Substitutions in a minibinder designed against a Planctomycetota ferredoxin

The binder covered a ferredoxin surface formed by one face of a helix, the loop after it and several largely nonpolar strands, with acidic residues at the edge. The target sequence may represent one domain of the protein, and the binder had 63 residues in three helices. All structures and effects described here are model predictions, and none was tested experimentally.

Target sequence: MKDVKNGKPEVASAAKKAVKLGFGRSSHVLVICMDRKTGKCCKGEAMAEAWKHLKTRCRELRKAGHAPVIRIKSACLDICKAGPIIGVLPDDVWYGFCTPAVIDRIFDEHLAKGDIVNEYVIASNQQTS

Starting binder sequence: DRTLEAFRRLIRALEEAGFGENDPIMKILREVVRLYEAYAENSKRRRIFRKVMKAFIEELLNQ

Co-folded model of the target and the binder:
Amino acid sequence: MKDVKNGKPEVASAAKKAVKLGFGRSSHVLVICMDRKTGKCCKGEAMAEAWKHLKTRCRELRKAGHAPVIRIKSACLDICKAGPIIGVLPDDVWYGFCTPAVIDRIFDEHLAKGDIVNEYVIASNQQTS
Amino acid sequence: DRTLEAFRRLIRALEEAGFGENDPIMKILREVVRLYEAYAENSKRRRIFRKVMKAFIEELLNQ
Repeated sequence: MKDVKNGKPEVASAAKKAVKLGFGRSSHVLVICMDRKTGKCCKGEAMAEAWKHLKTRCRELRKAGHAPVIRIKSACLDICKAGPIIGVLPDDVWYGFCTPAVIDRIFDEHLAKGDIVNEYVIASNQQTS
Repeated sequence: DRTLEAFRRLIRALEEAGFGENDPIMKILREVVRLYEAYAENSKRRRIFRKVMKAFIEELLNQ
């Protein structure tokens, strides 16, 4: 896609990054809370472990030929408890206590089958405003 | 709301770059806006979604 002349340089840059991340192919985005400041929501080791495991699972999906799952780091969400925290979009389902085992369930049950892992849900919006 | 406006700029940038209305990511980004606006009376949820919007902006515009 080459539309640089029809847009600002930042448009072309965002589009290039979006393609690299799999934006045109992905149906889910995982947002992980990265609280690196105090460790109040969980230990920094647990945060690093969760991020690494997310990377591994995303890599496994690509290798298996499945639609990619985009992961995005967020600055501290100020929940400060029940970490590591992962939100699933567009579903608006937020999981806490996301150890590698919980992440596996998110991938294998929620993302693969549409079955929310209710045991670890700390917030969801199943209702309209 | 500076964050919401910047996020809407991101959406427009992706549309200009050729991401269509039915692309899954465009649906996700619009849903983030919808949820943010739907949480008008839930300050905790709005803070979380502002950070979600900032995370997208950083990832896509901070190259």

Each design was made from, and compared with, the best one so far, called the reference. Substitutions were always in the binder, and the residues given as their contacts belong to the target.

The first design was R9P+V52G+Q63R. Val52 had packed against target Val31 and Trp94, Gln63 had grazed Ser13 and Lys17, and Arg9 had no steady partner. In our computational screen, the combination was predicted to weaken binding greatly. No reliable pose emerged. Glycine removes a packing side chain, and both glycine and proline can destabilize helices, so the fold may have suffered along with the interface.

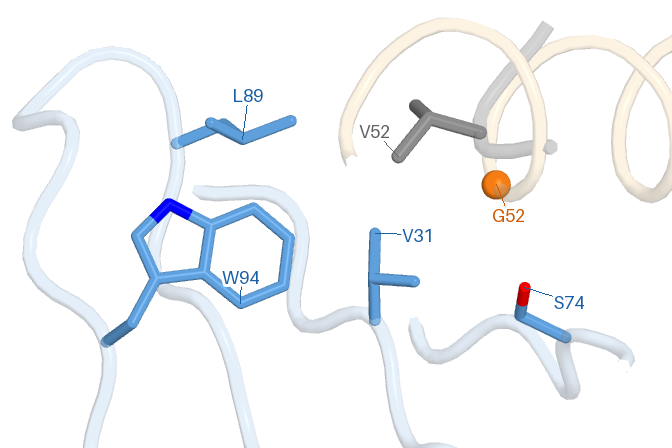
V52G beside target Val31, Leu89 and Trp94, with the old side chain gray, the new one orange and target residues blue, as in all close-ups. In every panel, a dashed line is a polar contact in that particular model; the text goes by what most predictions agree on, which may be fewer bonds.

I25V+F56Y altered two residues that touched target Phe23, with Phe56 also reaching Val29, Ile72 and Leu89. Weaker binding was computed, and the binder could not be placed with confidence. The tyrosine hydroxyl may have been poorly accommodated among these nonpolar side chains.

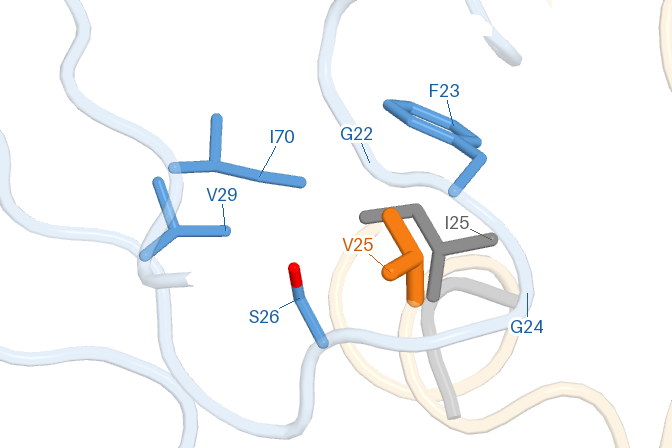
I25V near target Phe23, Val29 and Ile70.

In A17L+P24S, the original alanine lay against target Ala15 and the proline only brushed Gly24, Ser26 and Ser27. The predicted consequence was essentially preserved binding. Leu17 additionally reached Val11 and Ser24 hydrogen-bonded to the Ser26 backbone, while binder Ile28 lost Ser27. These peripheral changes apparently amounted to little, and the reference was retained.

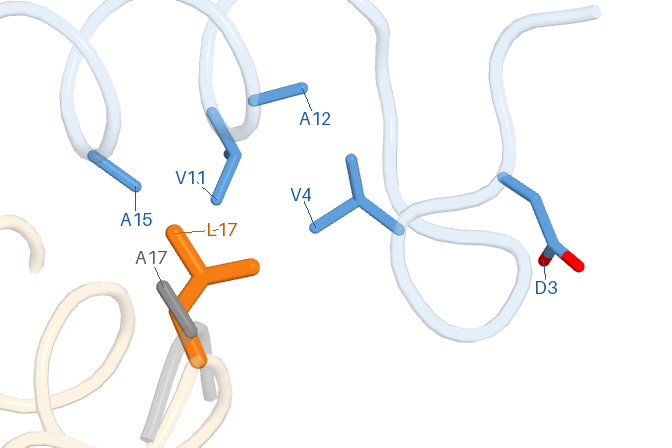
A17L near target Val11 and Ala15.

I28Q+A55V+F56Y replaced Ile28, which lay across target Ser27, His28, Val29 and Pro90, Ala55, which met Ser74, and Phe56 in its nonpolar pocket. The mutant was predicted to be strongly affinity-reducing. Again no dependable pose was found. Polar groups at two packing positions were a plausible cause, although the bulkier valine could have contributed.

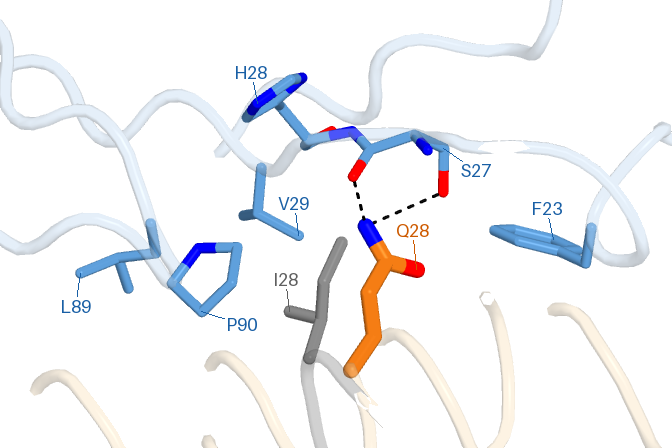
I28Q near target His28, Val29 and Pro90.

A13I+L35R changed an alanine touching target Val11 and a leucine resting on Asp92. The screen predicted strengthened binding, and this design became the reference. Ile13 covered both Glu10 and Val11, while Arg35 formed a salt bridge with Asp92 and a hydrogen bond to Asn125. Binder Asp23 gained a hydrogen bond to the Gly24 backbone, although Ile28 lost several contacts. Broader packing and charge pairing could each have helped.

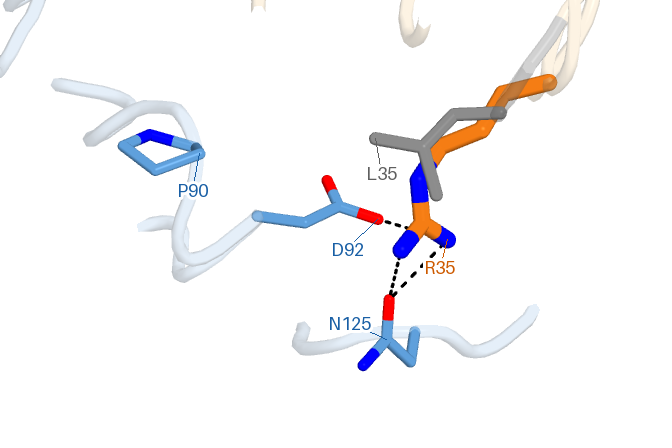
L35R near target Pro90, Asp92 and Asn125.

F19K+R35N replaced that arginine together with Phe19, which had packed on target Ala18 and Phe23. Computed binding was about unaltered, and the reference stood. Lys19 kept only Phe23, and Asn35 had no steady partner. The Arg35 salt bridge therefore seemed dispensable, and the lost contacts did not account for the neutral result.

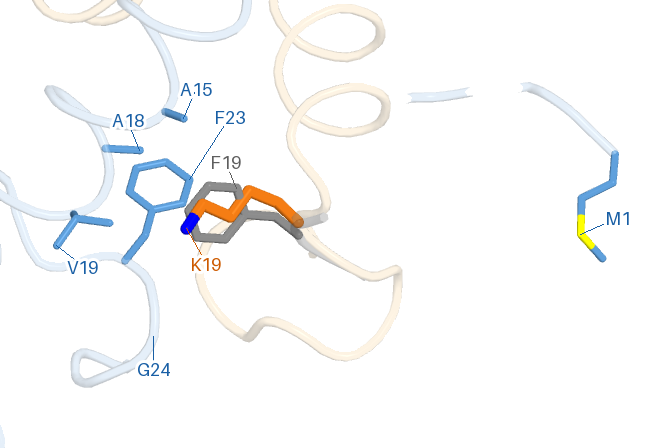
F19K near target Ala18, Val19 and Phe23.

Before R9K+I28V+L60N, Arg9 paired with target Glu10, Ile28 touched Leu89 and Pro90, and Leu60 sat against Lys17, Ala18 and Phe23. The expected consequence was greatly weakened binding. Lys9 and Val28 kept their partners, but Asn60 made only glancing contacts, and binder Glu59 lost Leu21. A short amide was probably a poor replacement for leucine on this largely nonpolar patch.

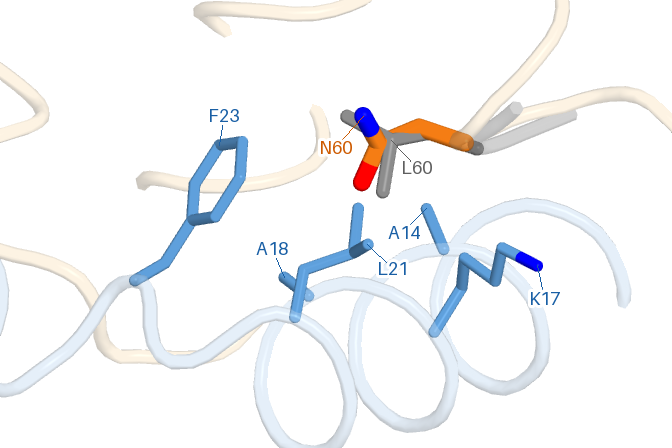
L60N near target Lys17, Ala18, Leu21 and Phe23.

L29Y+K51H involved Leu29, on target Phe23, and Lys51, which packed along Cys76 and Leu77, hydrogen-bonded to the Cys76 backbone and paired with Asp78. The mutant was classified as sharply affinity-reducing in the model. Tyr29 still met Phe23, but His51 retained only Leu77, and binder Asp23 lost its hydrogen bond. Histidine, shorter and mostly uncharged, presumably could not reproduce the polar interactions of lysine.

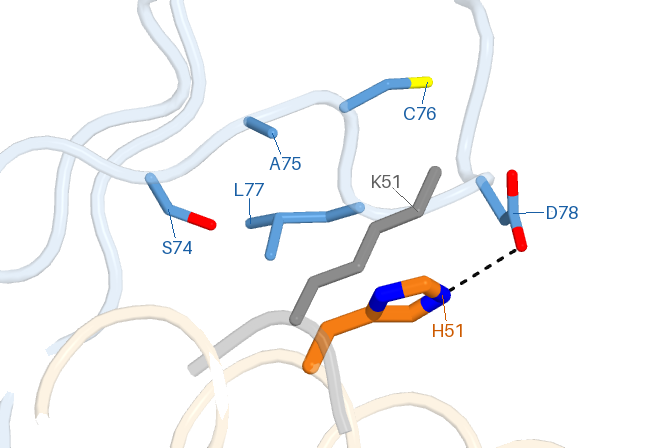
K51H near target Cys76, Leu77 and Asp78.

The next design was I25A+K44P+L60I. Ile25 had touched target Phe23, Ser26, Ser27 and Ile70, Leu60 had met Lys17, Ala18 and Phe23, and Lys44 had no steady contact. These substitutions were predicted to strengthen binding and were carried forward. Ala25 kept only Phe23, Pro44 stayed off the target, and Ile60 packed on Ala14, Leu21 and Phe23. Binder Ile28 regained His28 and Val29, and Phe19 regained Val19, suggesting that a smaller residue at 25 let its neighbors settle closer.

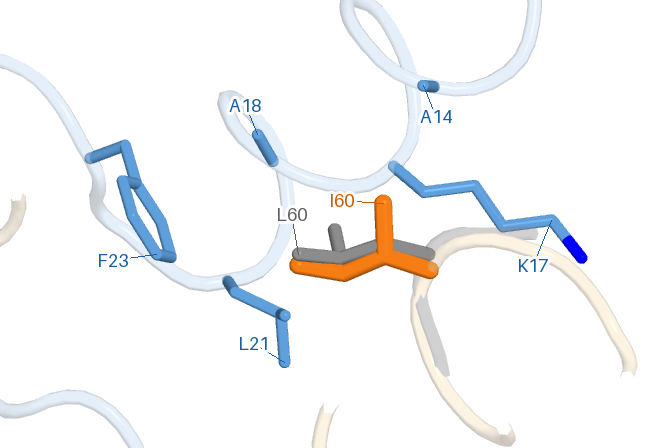
L60I near target Ala14, Leu21 and Phe23.

L14R+E16G+R35Y removed Leu14 from target Ala14 and Phe23, Glu16 from Val11, and Arg35 from Asp92 and the Pro90 backbone. Much weaker binding was computed. The pose shifted, with Arg14 moving to Ala18, Gly16 losing contact, and binder Arg9 and Ile13 leaving Glu10. Tyr35 kept both partners without the salt bridge. Since asparagine had been tolerated at 35, displacement of the first helix seemed the likelier cause.

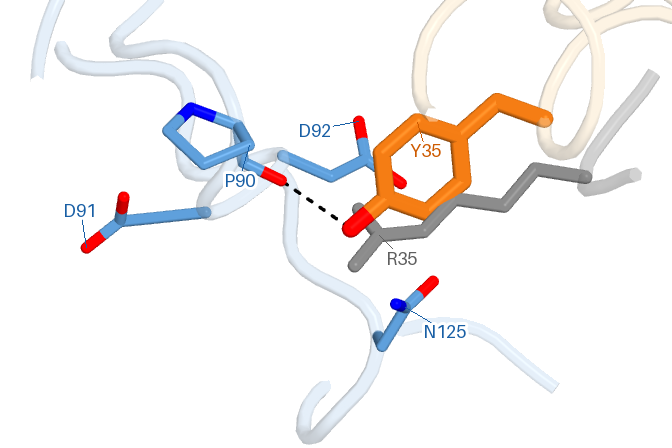
R35Y near target Pro90, Asp92 and Asn125.

In R45N+I60Q, the arginine had paired with target Asp92 and the isoleucine had packed on Ala14, Leu21 and Phe23. The modelled consequence was a large loss of binding. Asn45 had no steady partner, Gln60 exchanged its packing for Lys17 and a hydrogen bond to the Ala14 backbone, and binder Phe56 lost Phe23. As with asparagine, an amide at 60 appeared to disrupt the nonpolar cluster.

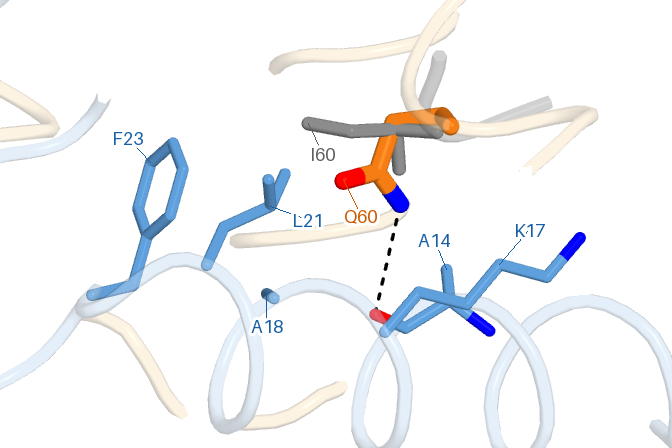
I60Q near target Ala14, Lys17, Leu21 and Phe23.

I28M+E59L changed Ile28, then on target His28, Val29, Leu89 and Pro90, and Glu59, which lay along Leu21 and Ile72. The predicted classification was strongly affinity-reducing. Met28 kept only Val29 and Pro90, and Leu59 only Leu21. Binder Val52 also lost Trp94 and Ala55 lost Ser74, suggesting that differently shaped side chains had unseated the third helix.

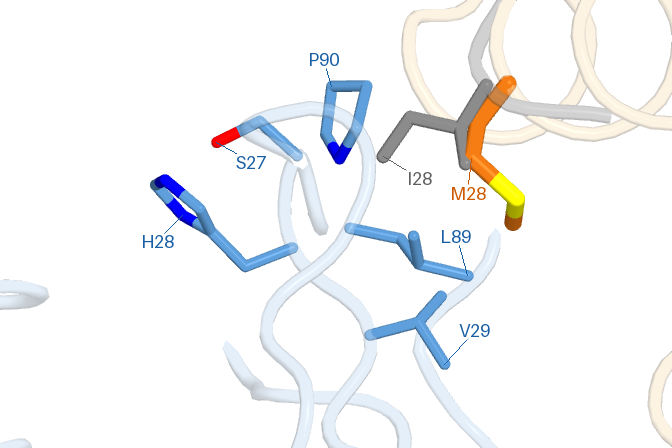
I28M near target His28, Val29, Leu89 and Pro90.

L14Y+I28V+I48L varied Leu14 on target Ala14 and Phe23, Ile28 on its four partners, and Ile48 on Trp94. The screen predicted greatly weakened binding. Tyr14 added Ala18 and Leu48 added Leu77, but Val28 lost His28. Elsewhere, binder Val52 lost Val31, Ile60 lost Phe23 and Arg9 lost Glu10. The new contacts may have come at the expense of the central fit.

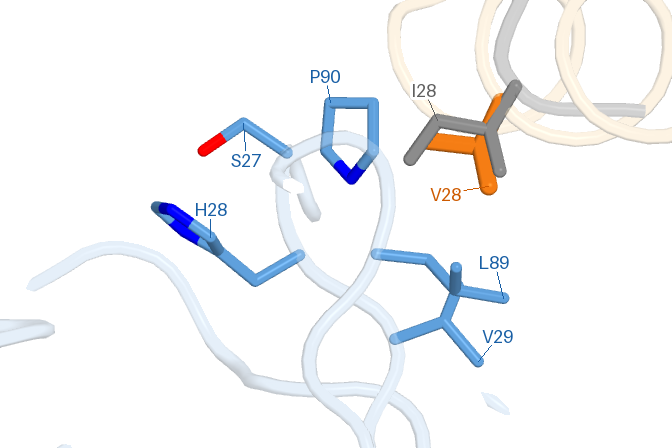
I28V near target His28, Val29, Leu89 and Pro90.

In E31D+F49R+E58N, neither glutamate had a steady partner, and Phe49 had rested on target Asp92. Tighter binding was computed, making this the new reference. Arg49 formed a salt bridge with Asp92 as binder Arg45 gave one up, Asp31 grazed Pro90, and Asn58 remained free. Arginine plausibly suited the carboxylate better than an aromatic ring did, although its contribution was not isolated.

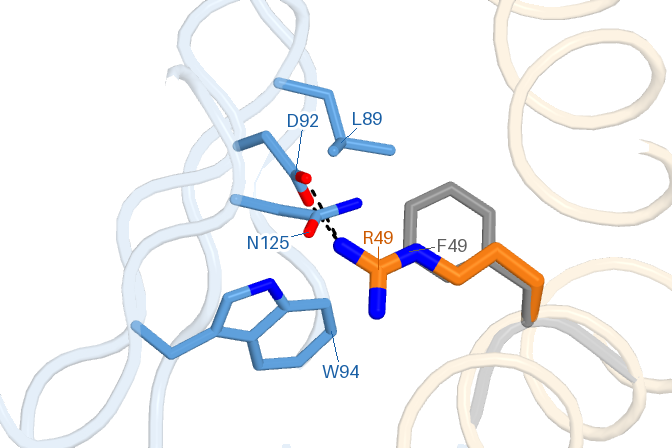
F49R near target Leu89, Asp92 and Trp94.

F19L+D23S+M26F altered Phe19, which spanned target Ala18, Val19, Phe23 and Gly24, Asp23, which hydrogen-bonded to the Gly24 backbone, and Met26, which touched Phe23. The predicted consequence was severely weakened binding. No trustworthy pose remained. Because lysine had been tolerated at 19, the lost aspartate or crowding by Phe26 seemed more likely explanations.

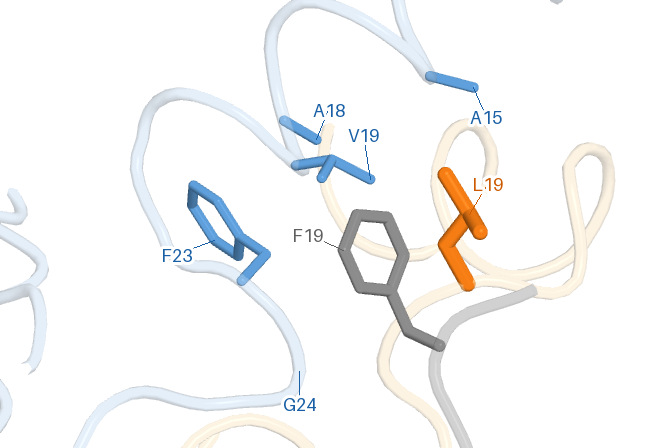
F19L near target Ala18, Val19, Phe23 and Gly24.

I28L+E59Q returned to the isoleucine on target His28, Val29, Leu89 and Pro90 and the glutamate on Leu21 and Ile72. The model classed the mutant as strongly affinity-reducing. Leu28 lost His28, Gln59 traded Leu21 for a hydrogen bond to the Lys73 backbone, and binder Arg35 packed less closely on Asp92. These modest changes did not fully explain so large an effect.

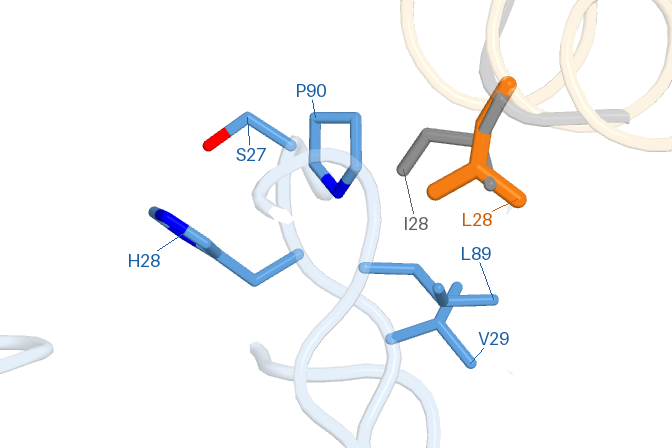
I28L near target His28, Val29, Leu89 and Pro90.

F19I+S43P+R47S replaced Phe19, on target Ala18, Val19, Phe23 and Gly24, and two residues without steady contacts. In the screen, binding was predicted to stay about the same, so the reference was kept. Ile19 retained only Phe23, while Pro43 and Ser47 remained free. Binder Leu14 picked up Ala18, perhaps compensating.

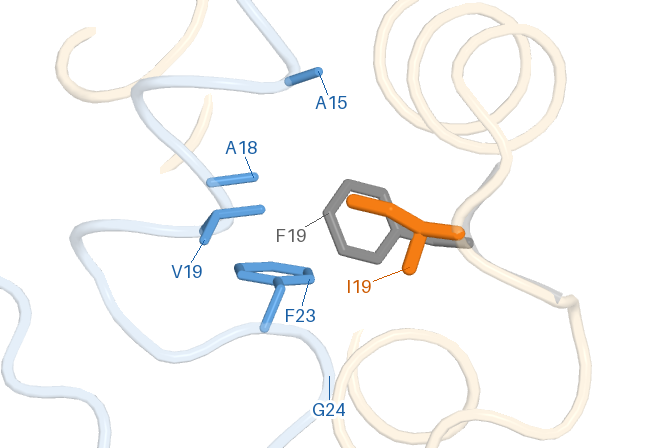
F19I near target Ala18, Val19 and Phe23.

A25I+R35L+R49Y changed the alanine on target Phe23 and two arginines paired with Asp92. Weaker binding was computed. Ile25 added Ser26, Ser27, Val29 and Ile70, Leu35 lost contact, and Tyr49 packed on Leu89 and hydrogen-bonded to Asp92. Binder Arg45 resumed its salt bridge. Reduced positive charge near Asp92 or renewed bulk at 25 may have outweighed the added packing.

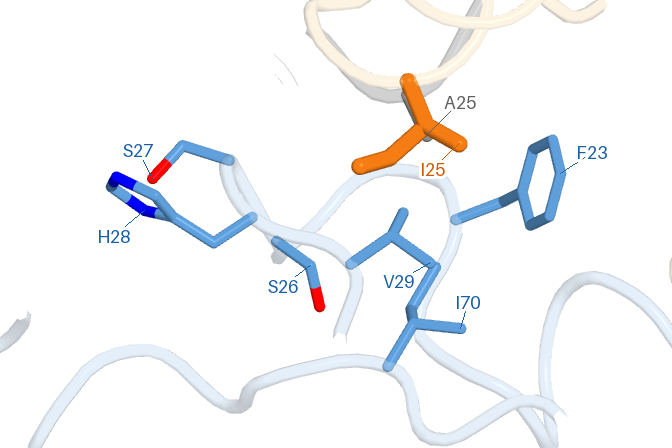
A25I near target Phe23, Ser26, Val29 and Ile70.

The best design was therefore the reference established by E31D+F49R+E58N, which also carried A13I+L35R and I25A+K44P+L60I. It had a confidently modelled interface and was predicted to bind far better than the starting binder.

Final binder sequence: DRTLEAFRRLIRILEEAGFGENDPAMKILRDVVRRYEAYAENSPRRRIRRKVMKAFINEILNQ

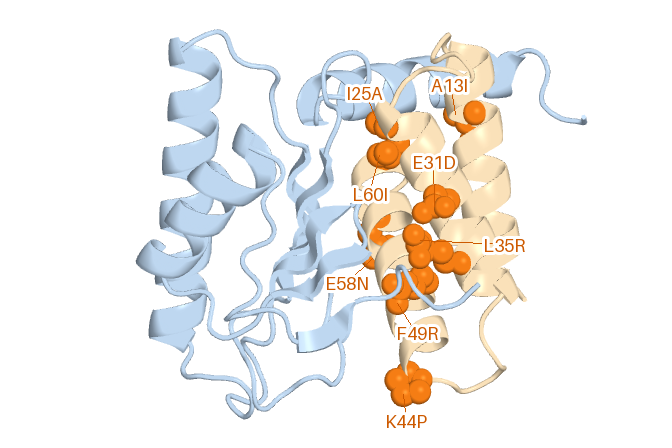
The final complex, with the target pale blue, the binder pale orange and side chains that differ from the start shown as orange spheres.

Overall, the predictions favored a closely fitted nonpolar core, although grouped substitutions make individual assignments tentative. Binder Leu14, Met26, Leu29, Phe56 and Ile60 surrounded target Phe23, with a small alanine at 25. Ile28 covered Val29, Leu89 and Pro90, and every design that replaced it fared much worse. Ile48 and Val52 covered Trp94, and Ile13 covered Val11. At the rim, the predictions favored long, positively charged side chains facing the acidic residues, with Lys51 at Asp78, Arg9 at Glu10, and Arg49 and the more replaceable Arg35 at Asp92. They also supported keeping binder Asp23 and Glu59, whereas position 19 accepted lysine or isoleucine. They argued against amides at 60, tyrosine at 56, glycine or proline within the contacting helices, and added bulk that gains local contacts while loosening the core.